An arginine projecting from a short helix was the most distinctive residue of the site, which also included two more arginines and a loop bearing a valine. The target was an OmpA family protein from Flavobacteriaceae, possibly a single domain of it, and the binder was a 70-residue miniprotein. Every structure and every statement about binding here came from computational prediction, and none from measurement.

Target sequence: MDKDDKCPDVAGTVANAGCPEVTEEVQKQLNDYARTILFDTGKSSIKAESTSVMVDIITILKEYPTAKFTVEGHTDSVGSQKLNQSLSESRALSVKEFLVDKGIEEFRLSAIGYGEDKPIASNNTRTGRKENRRVEINLVK

Starting binder: QEYFFNENGDFADDADFLEARDAYDELMDEYGLDDDDIDDEEFERLMRRNPERARRARSFYYYYKYYKRQ

Predicted structure:
Amino acid sequence: MDKDDKCPDVAGTVANAGCPEVTEEVQKQLNDYARTILFDTGKSSIKAESTSVMVDIITILKEYPTAKFTVEGHTDSVGSQKLNQSLSESRALSVKEFLVDKGIEEFRLSAIGYGEDKPIASNNTRTGRKENRRVEINLVK
Amino acid sequence: QEYFFNENGDFADDADFLEARDAYDELMDEYGLDDDDIDDEEFERLMRRNPERARRARSFYYYYKYYKRQ
Repeated sequence: MDKDDKCPDVAGTVANAGCPEVTEEVQKQLNDYARTILFDTGKSSIKAESTSVMVDIITILKEYPTAKFTVEGHTDSVGSQKLNQSLSESRALSVKEFLVDKGIEEFRLSAIGYGEDKPIASNNTRTGRKENRRVEINLVK
Repeated sequence: QEYFFNENGDFADDADFLEARDAYDELMDEYGLDDDDIDDEEFERLMRRNPERARRARSFYYYYKYYKRQ
């Protein structure tokens, strides 16, 4: 049963007994889901087959109700930097808005696009380009 | 080179470039291939087997391989 709404602010609560903390393992799980979010070519609309992974992300975000996150958009290097900056910004915003529409508090989320500027793999291979075309959801400390 | 390049041989716009990239990447993904796994002759045999996607995939393959790749 989901108990994240039962994280009380109670004087004398034993340390950490009331609220779970986002660990590195949770952060990794969140981004394993986020990188599978699909968009139409050159667009920011989230494909319908990504609805289930969005629900998985929402479930995690609700388990950590005091945590804040940045939704980051990223592209590969195909197309202009200007296009890729705009596309990554729009995609990050679409993901944030989806999460807010599903009950995640807006103040917990920010959206930013990095365009092609933060690759995690080679843009010279199909596999690397696929890895670079991604969303990340990163804990704000 | 149909319709992804203007009269000067450059990509007509970013949208066409992204479409060509997706056509190429999706086709190569279906065959489990990456950019360095295939030479031009092998690529063209693959194109003959996939004529409906060949135009866009060729545009990306040759443009990227011989013009833009670092």

The binder's first helix lay against the target's Thr41, Val78 and Leu83 and offered acidic side chains to Arg126, Arg129 and Arg133, while the following loop and the third helix added further contacts. Each candidate carried swaps in the binder and was compared with the template, the best design up to that point.

The first candidate changed arginine 21 to lysine and aspartate 22 to glutamate. Arg21 had formed a salt bridge with the target's Asp76 and touched Val78 and the like-charged Arg133, while Asp22 had hydrogen-bonded to Thr41. Predicted affinity was similar to the template's, and neither swap was kept. Lys21 preserved the bridge and bonded to the Val78 backbone, but Glu22 lost its hydrogen bond, as did the binder's Asp14 with the target's Ser80. Gains and losses appeared to cancel.

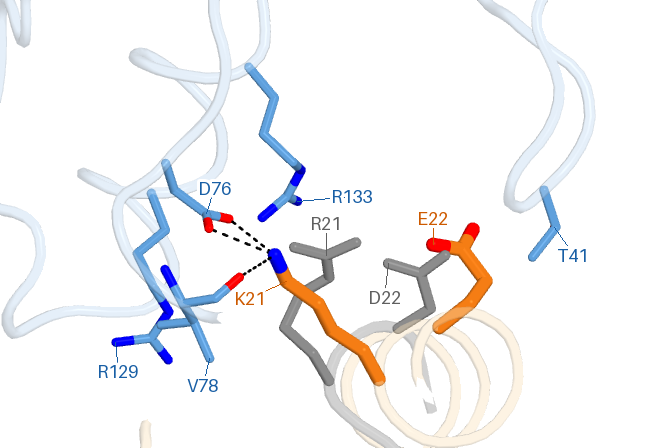
Arginine 21 to lysine and aspartate 22 to glutamate near the target's Thr41, Asp76 and Val78, with old side chains gray, new ones orange and target residues blue. Here and below, any dashes link polar atoms that lie close in one sampled model; the text counts only contacts that most of the models share.

Next came leucine 18 to glutamine and arginine 21 to glutamine. Leu18 had rested against the target's Val78 and Leu83, and Arg21 had paired with Asp76. Were the binder to take on both, the predicted result would be a loss of binding. Gln18 touched Gly42 and Leu83, and Gln21 hydrogen-bonded to Arg133 but left Asp76. The lost salt bridge and a polar amide on a hydrophobic patch were both plausible costs.

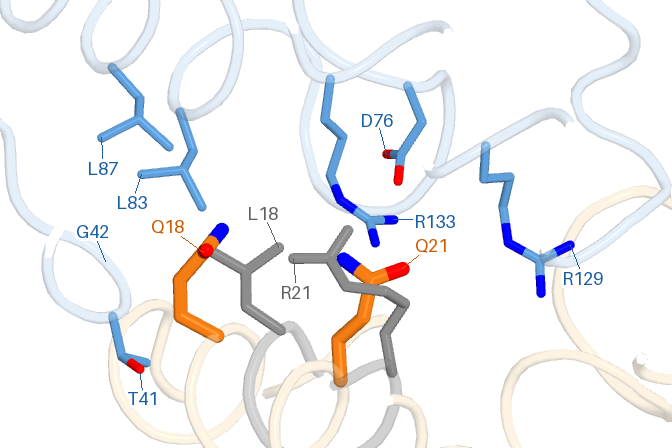
Leucine 18 to glutamine and arginine 21 to glutamine near the target's Gly42, Asp76, Leu83 and Arg133.

Arginine 21 to lysine and aspartate 22 to glutamate were then combined with aspartate 34 to glutamate. Asp34, in the binder's loop, had lain along the target's Thr125, Arg126 and Thr127, hydrogen-bonding to the last two. Following these swaps, the complex was predicted to be more stable, and this candidate became the template. Glu34 kept those bonds, Glu22 bonded to Thr41, and Lys21 engaged both Asp76 and Val78. Since the other two swaps alone had been neutral, Glu34 made the difference in this combination. An acid suits the exposed backbone amides at the start of a helix, and the longer one perhaps reached them with less strain.

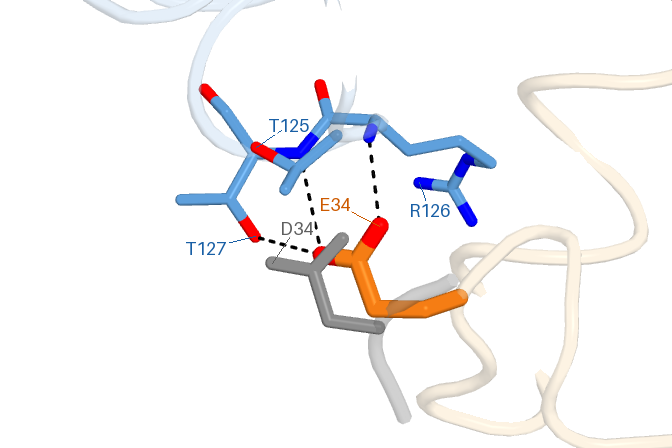
Aspartate 34 to glutamate beside the target's Thr125, Arg126 and Thr127.

Another candidate changed phenylalanine 17 to leucine and aspartate 35 to glutamate. Phe17 had covered the target's Val78, Gly79 and Leu83, and Asp35 had touched Arg126 and paired with Arg129. Predicted affinity was far lower, and no reliable binding pose emerged. Leucine may have covered the patch too thinly, or the longer acid may have been misplaced.

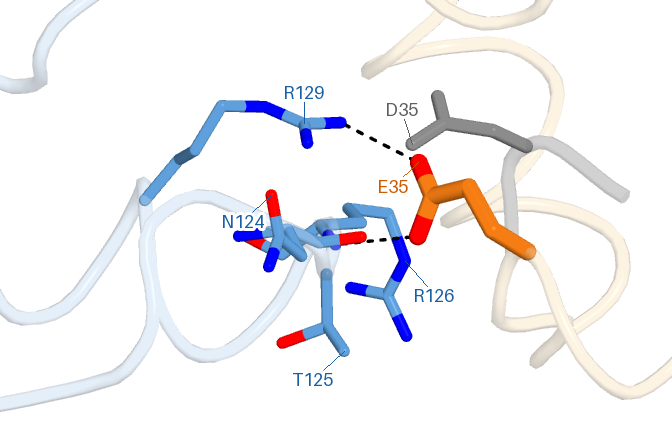
Aspartate 35 to glutamate near the target's Arg126 and Arg129.

Phenylalanine 17 to valine was tried with glutamate 22 to leucine and methionine 28 to tyrosine. The old residues had met the target's Val78 patch, Thr41 and Arg126, respectively. Were the binder to adopt all three, a large loss of binding would be expected. Tyr28 still touched Arg126, but Val17 reached only Gly79, Leu22 had no lasting contact, and salt bridges to Arg133 and Lys130 disappeared. The first helix seemed to have lost several supports at once.

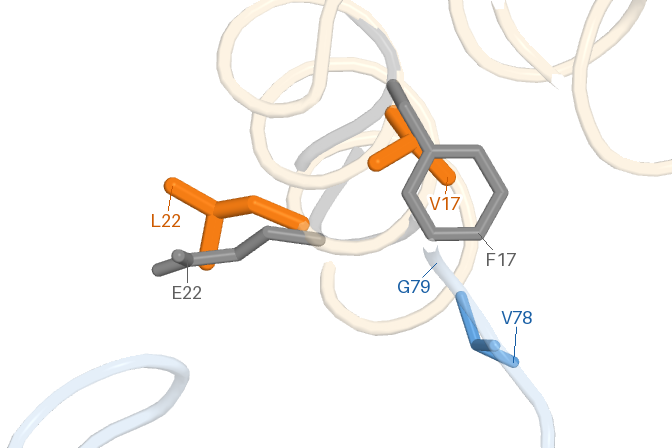
Phenylalanine 17 to valine and glutamate 22 to leucine with the target's Val78 and Gly79, the old binder laid onto the new pose.

Glutamate 22 to leucine was also paired with tyrosine 64 to tryptophan. Glu22 had hydrogen-bonded to the target's Thr41, and Tyr64, on the third helix, had touched Val78 and bonded to Arg129. Following these swaps, the modelled complex was much less stable. Both new residues touched the same partners, but neither hydrogen bond survived, suggesting that nonpolar bulk could not replace a well-placed oxygen.

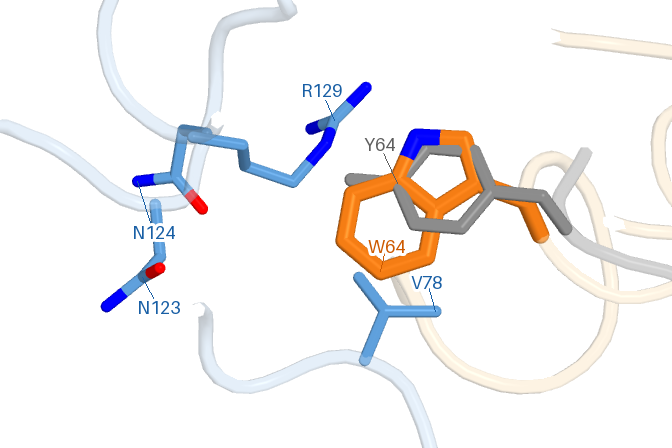
Tyrosine 64 to tryptophan near the target's Val78 and Arg129.

The next swaps were lysine 21 to tyrosine and glutamate 30 to arginine. Lys21 had engaged the target's Asp76 and Val78, whereas Glu30 had no steady partner. Computed affinity was about the same, so the template stood. Tyr21 lay against Asp76 and Val78 and hydrogen-bonded to Asp76, Arg129 and Arg133, while Arg30 stayed off the interface. A hydroxyl able to both donate and accept hydrogen bonds apparently made up for the salt bridge.

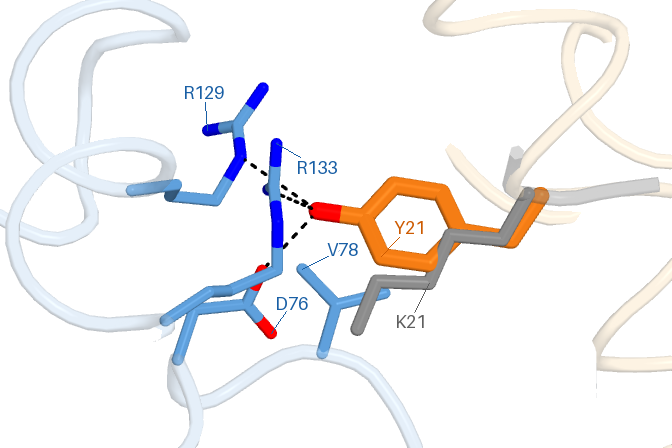
Lysine 21 to tyrosine among the target's Asp76, Val78, Arg129 and Arg133.

Lysine 21 to threonine followed, with glutamate 26 to alanine and isoleucine 38 to valine. Of the old residues, only Lys21 had held the target, at Asp76 and Val78. Were the binder to take on this set, the predicted result would be a severe loss of binding. The complex could not be modelled with confidence. Threonine was probably too short to reach Asp76, although its effect was not isolated.

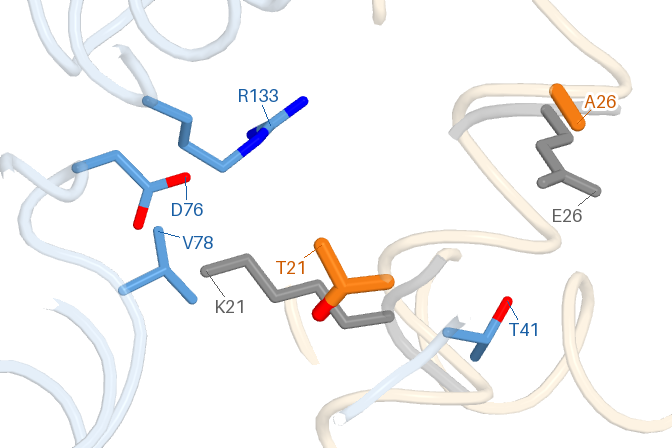
Lysine 21 to threonine and glutamate 26 to alanine, with the target's Thr41, Asp76, Val78 and Arg133.

Lysine 21 to tyrosine then accompanied glutamate 34 to lysine and phenylalanine 60 to leucine. Lys21 had paired with the target's Asp76, Glu34 had bonded to Arg126 and Thr127, and Phe60 had leaned on Val78. Following these swaps, the complex was predicted to be far less stable, and its arrangement was uncertain. Since Tyr21 had been tolerated earlier, suspicion fell on the positive charge brought up to Arg126 and the ring removed from Val78.

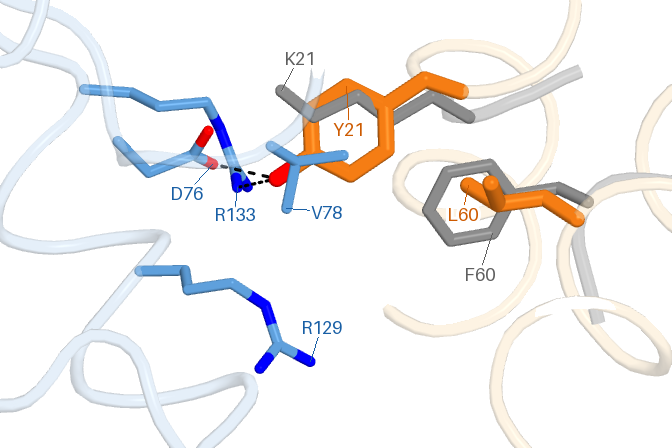
Lysine 21 to tyrosine and phenylalanine 60 to leucine near the target's Asp76, Val78, Arg129 and Arg133.

A further candidate changed isoleucine 38 to valine in the loop and lysine 68 to tyrosine in the third helix. Neither old residue had touched the target consistently. Predicted affinity was higher, and both swaps were carried forward. Val38 remained out of contact, but Tyr68 lay against the target's Ser77 and Val78 and hydrogen-bonded to the side chain and backbone of Ser77. This added contact was the likelier source of the gain, though the swaps were not separated.

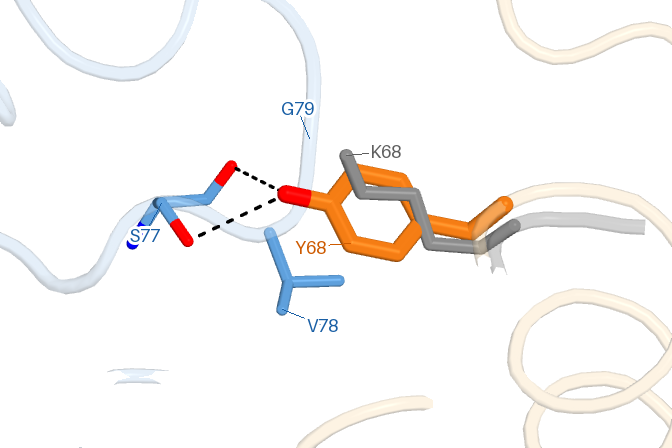
Lysine 68 to tyrosine beside the target's Ser77, Val78 and Gly79.

Glutamate 19 to aspartate was combined with phenylalanine 60 to leucine. Glu19 had touched the target's Thr41, and Phe60 its Val78. Were the binder to accept both, the expected result would be a large loss of binding. No dependable pose was found. Leu60 had now appeared in two poor candidates, hinting that the ring supported either the Val78 contact or the binder's own fold.

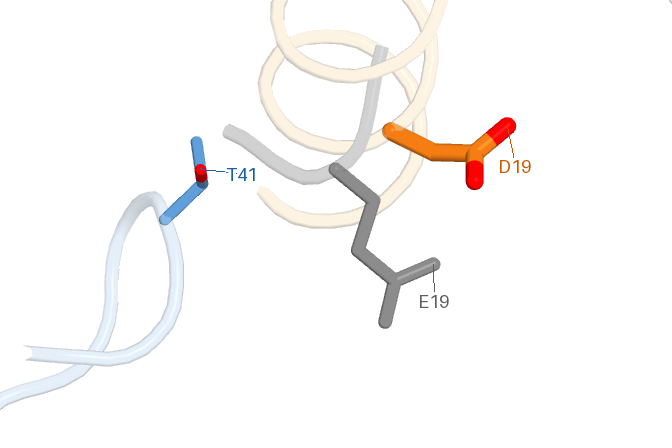
Glutamate 19 to aspartate next to the target's Thr41.

Glutamine 1 to arginine came with leucine 18 to glutamine. Gln1 had no regular partner, while Leu18 in this template touched the target's Gly42, Leu83 and Leu87. Following these swaps, the computed complex was much less stable. Arg1 made no lasting contact, Gln18 retained only Gly42, and the binder's Asp35 no longer lay against Arg126. The loss of hydrophobic contact with the two leucines was the most probable cause.

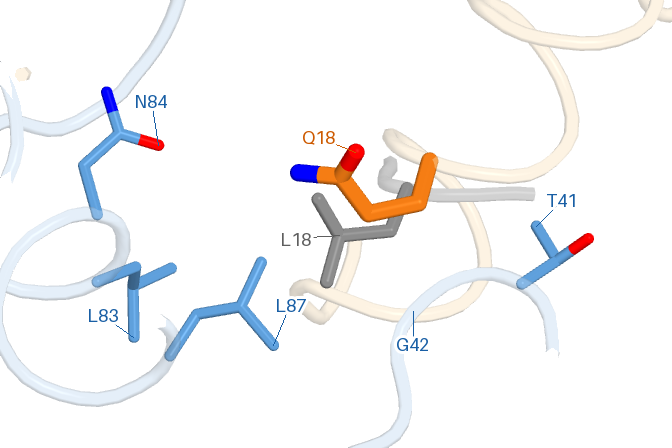
Leucine 18 to glutamine near the target's Gly42, Leu83 and Leu87.

The following candidate changed glutamate 22 to lysine and tyrosine 68 to tryptophan. The old residues had hydrogen-bonded to the target's Thr41 and Ser77, respectively. Predicted affinity fell far below the template's, and the binder could not be placed reliably. Lysine cannot accept a hydrogen bond as glutamate does, and tryptophan lacks the hydroxyl, so either might have been responsible.

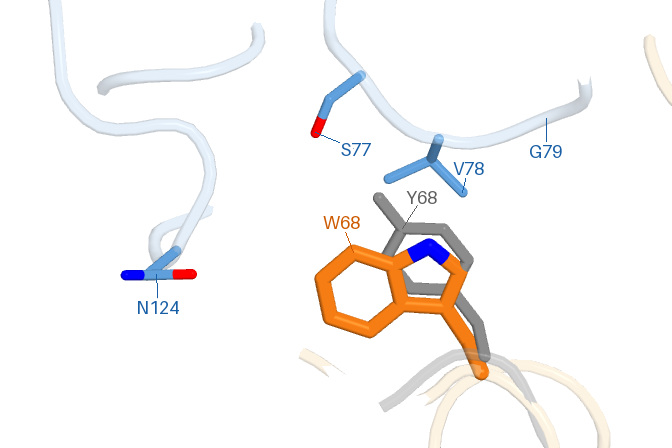
Tyrosine 68 to tryptophan near the target's Ser77 and Val78, the candidate laid onto the template's pose.

Glutamate 19 to aspartate was next paired with glutamine 1 to asparagine. Only Glu19 had touched the target, at Thr41. Were the binder to take on these swaps, essentially no change in binding would be predicted, and they were not kept. Asp19 merely grazed Thr41, and Asn1 stayed clear. That contact therefore seemed dispensable, which pointed to Leu60 as the cause of the earlier loss with Asp19.

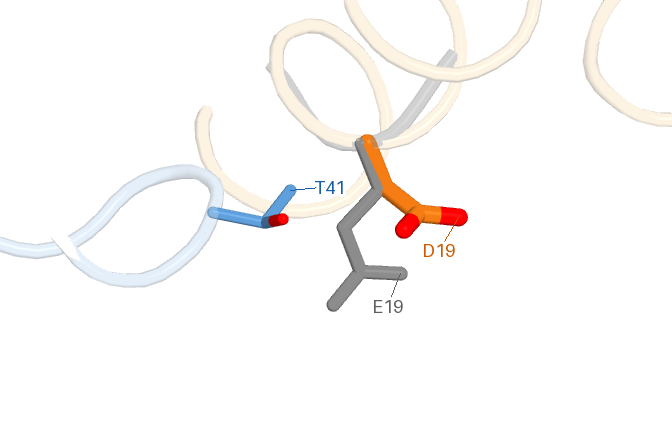
Glutamate 19 to aspartate and the target's Thr41.

Glutamate 34 to isoleucine was tried with tyrosine 63 to methionine. Glu34 had hydrogen-bonded to the target's Arg126 and Thr127, while Tyr63 had only brushed Val78 and Gly79. Following these swaps, the predicted complex was far less stable and had no trustworthy pose. Isoleucine could not satisfy the backbone amides, a likely cost, though Met63 may have contributed.

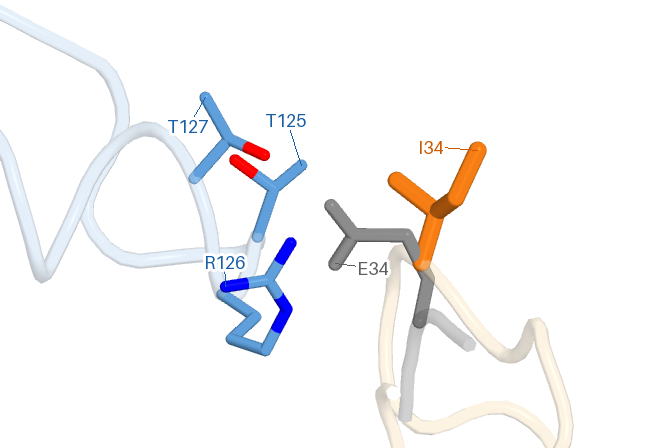
Glutamate 34 to isoleucine beside the target's Thr125, Arg126 and Thr127.

Another set comprised tyrosine 3 to valine, phenylalanine 17 to isoleucine and glutamate 34 to tyrosine. Tyr3 had no steady contact, Phe17 had spanned the target's Val78, Gly79 and Leu83, and Glu34 had bonded to Arg126 and Thr127. Computed affinity was much lower, with no convincing arrangement of the chains. Removing both an aromatic cover and an acidic anchor could explain this, but their shares were unknown.

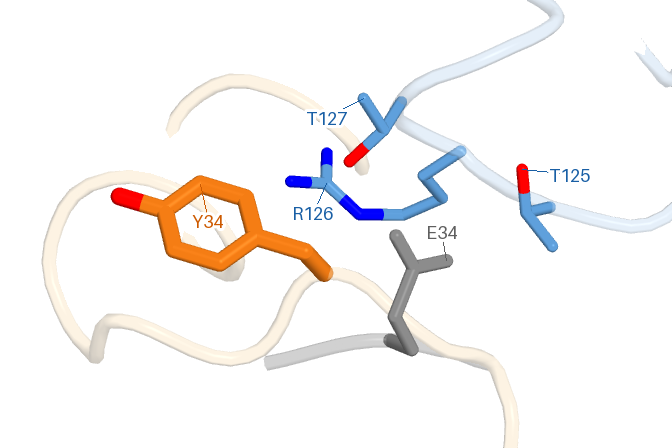
Glutamate 34 to tyrosine near the target's Thr125, Arg126 and Thr127, the candidate laid onto the template's pose.

Phenylalanine 17 to arginine was joined by glutamate 22 to aspartate and phenylalanine 60 to methionine. Both rings had touched the target's Val78, and Glu22 had bonded to Thr41. Were the binder to adopt all three, a large loss of binding would be predicted. The pose was again unresolved. Aspartate had bonded to Thr41 in the starting design, so the two lost rings, one replaced by a charge, were the likelier causes.

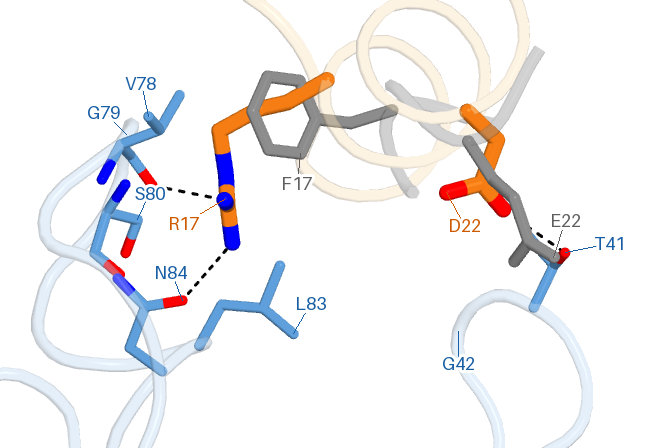
Phenylalanine 17 to arginine and glutamate 22 to aspartate near the target's Thr41, Val78, Gly79 and Leu83.

Leucine 27 to valine was combined with tyrosine 63 to tryptophan. Leu27 had no lasting target contact, and Tyr63 had just skimmed the target's Val78 and Gly79. Following these swaps, the complex was predicted to be more stable, and both were kept. Val27 stayed off the interface, while Trp63 settled against Val78. The larger ring plausibly buried the valine more fully, outweighing lost contacts with Leu87, Arg129 and the Ser77 side chain, although an indirect effect of Val27 could not be excluded.

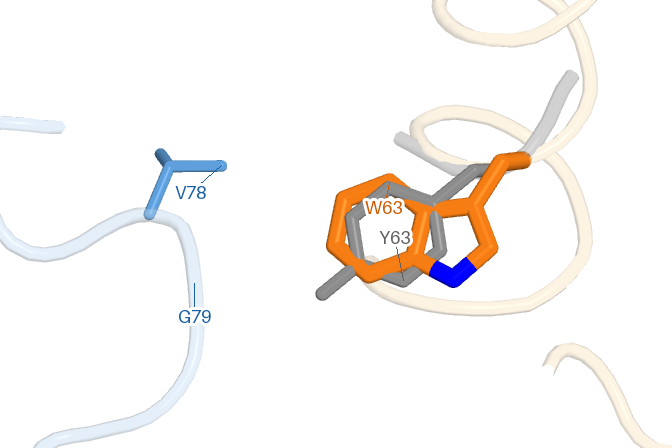
Tyrosine 63 to tryptophan beside the target's Val78 and Gly79.

That last candidate was the best overall. It differed from the start by Lys21, Glu22, Val27, Glu34, Val38, Trp63 and Tyr68, had a confidently modelled interface, and was predicted to bind far better.

Final binder: QEYFFNENGDFADDADFLEAKEAYDEVMDEYGLEDDDVDDEEFERLMRRNPERARRARSFYYWYKYYYRQ

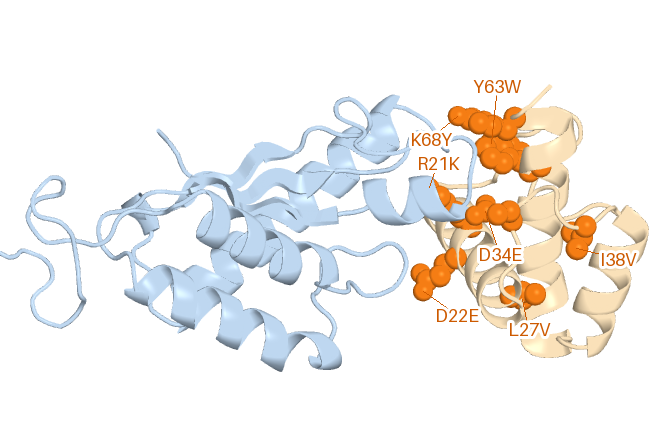
The final complex, with the target pale blue, the binder pale orange and side chains that differ from the start as orange spheres.

The predictions favored a binder that surrounded the target's Val78 with aromatic rings, supplied by Phe17, Phe60, Trp63, Tyr64 and Tyr68, and that covered the target's Leu83 with Phe17 and Leu18. The two tyrosines also offered hydrogen bonds to the target's Arg129 and Ser77. The target's arginines called for acids, with the binder's Asp25, Asp29 and Asp35 forming salt bridges and Glu34 meeting the backbone of Arg126 and Thr127, while the binder's Tyr24 and Met28 lay against Arg126. Position 21 suited a long side chain able to bond to the target's Asp76, whether lysine, arginine or tyrosine, and position 22 suited an acid facing Thr41.

Most swaps were made in groups, so the cautions were less certain individually. The predictions disfavored giving up the rings at binder positions 17 and 60, placing glutamine at 18, or placing glutamine or threonine at 21. They also argued against losing the acid at 22 or 34, and against trading the tyrosine hydroxyl at 64 or 68 for the bulk of tryptophan.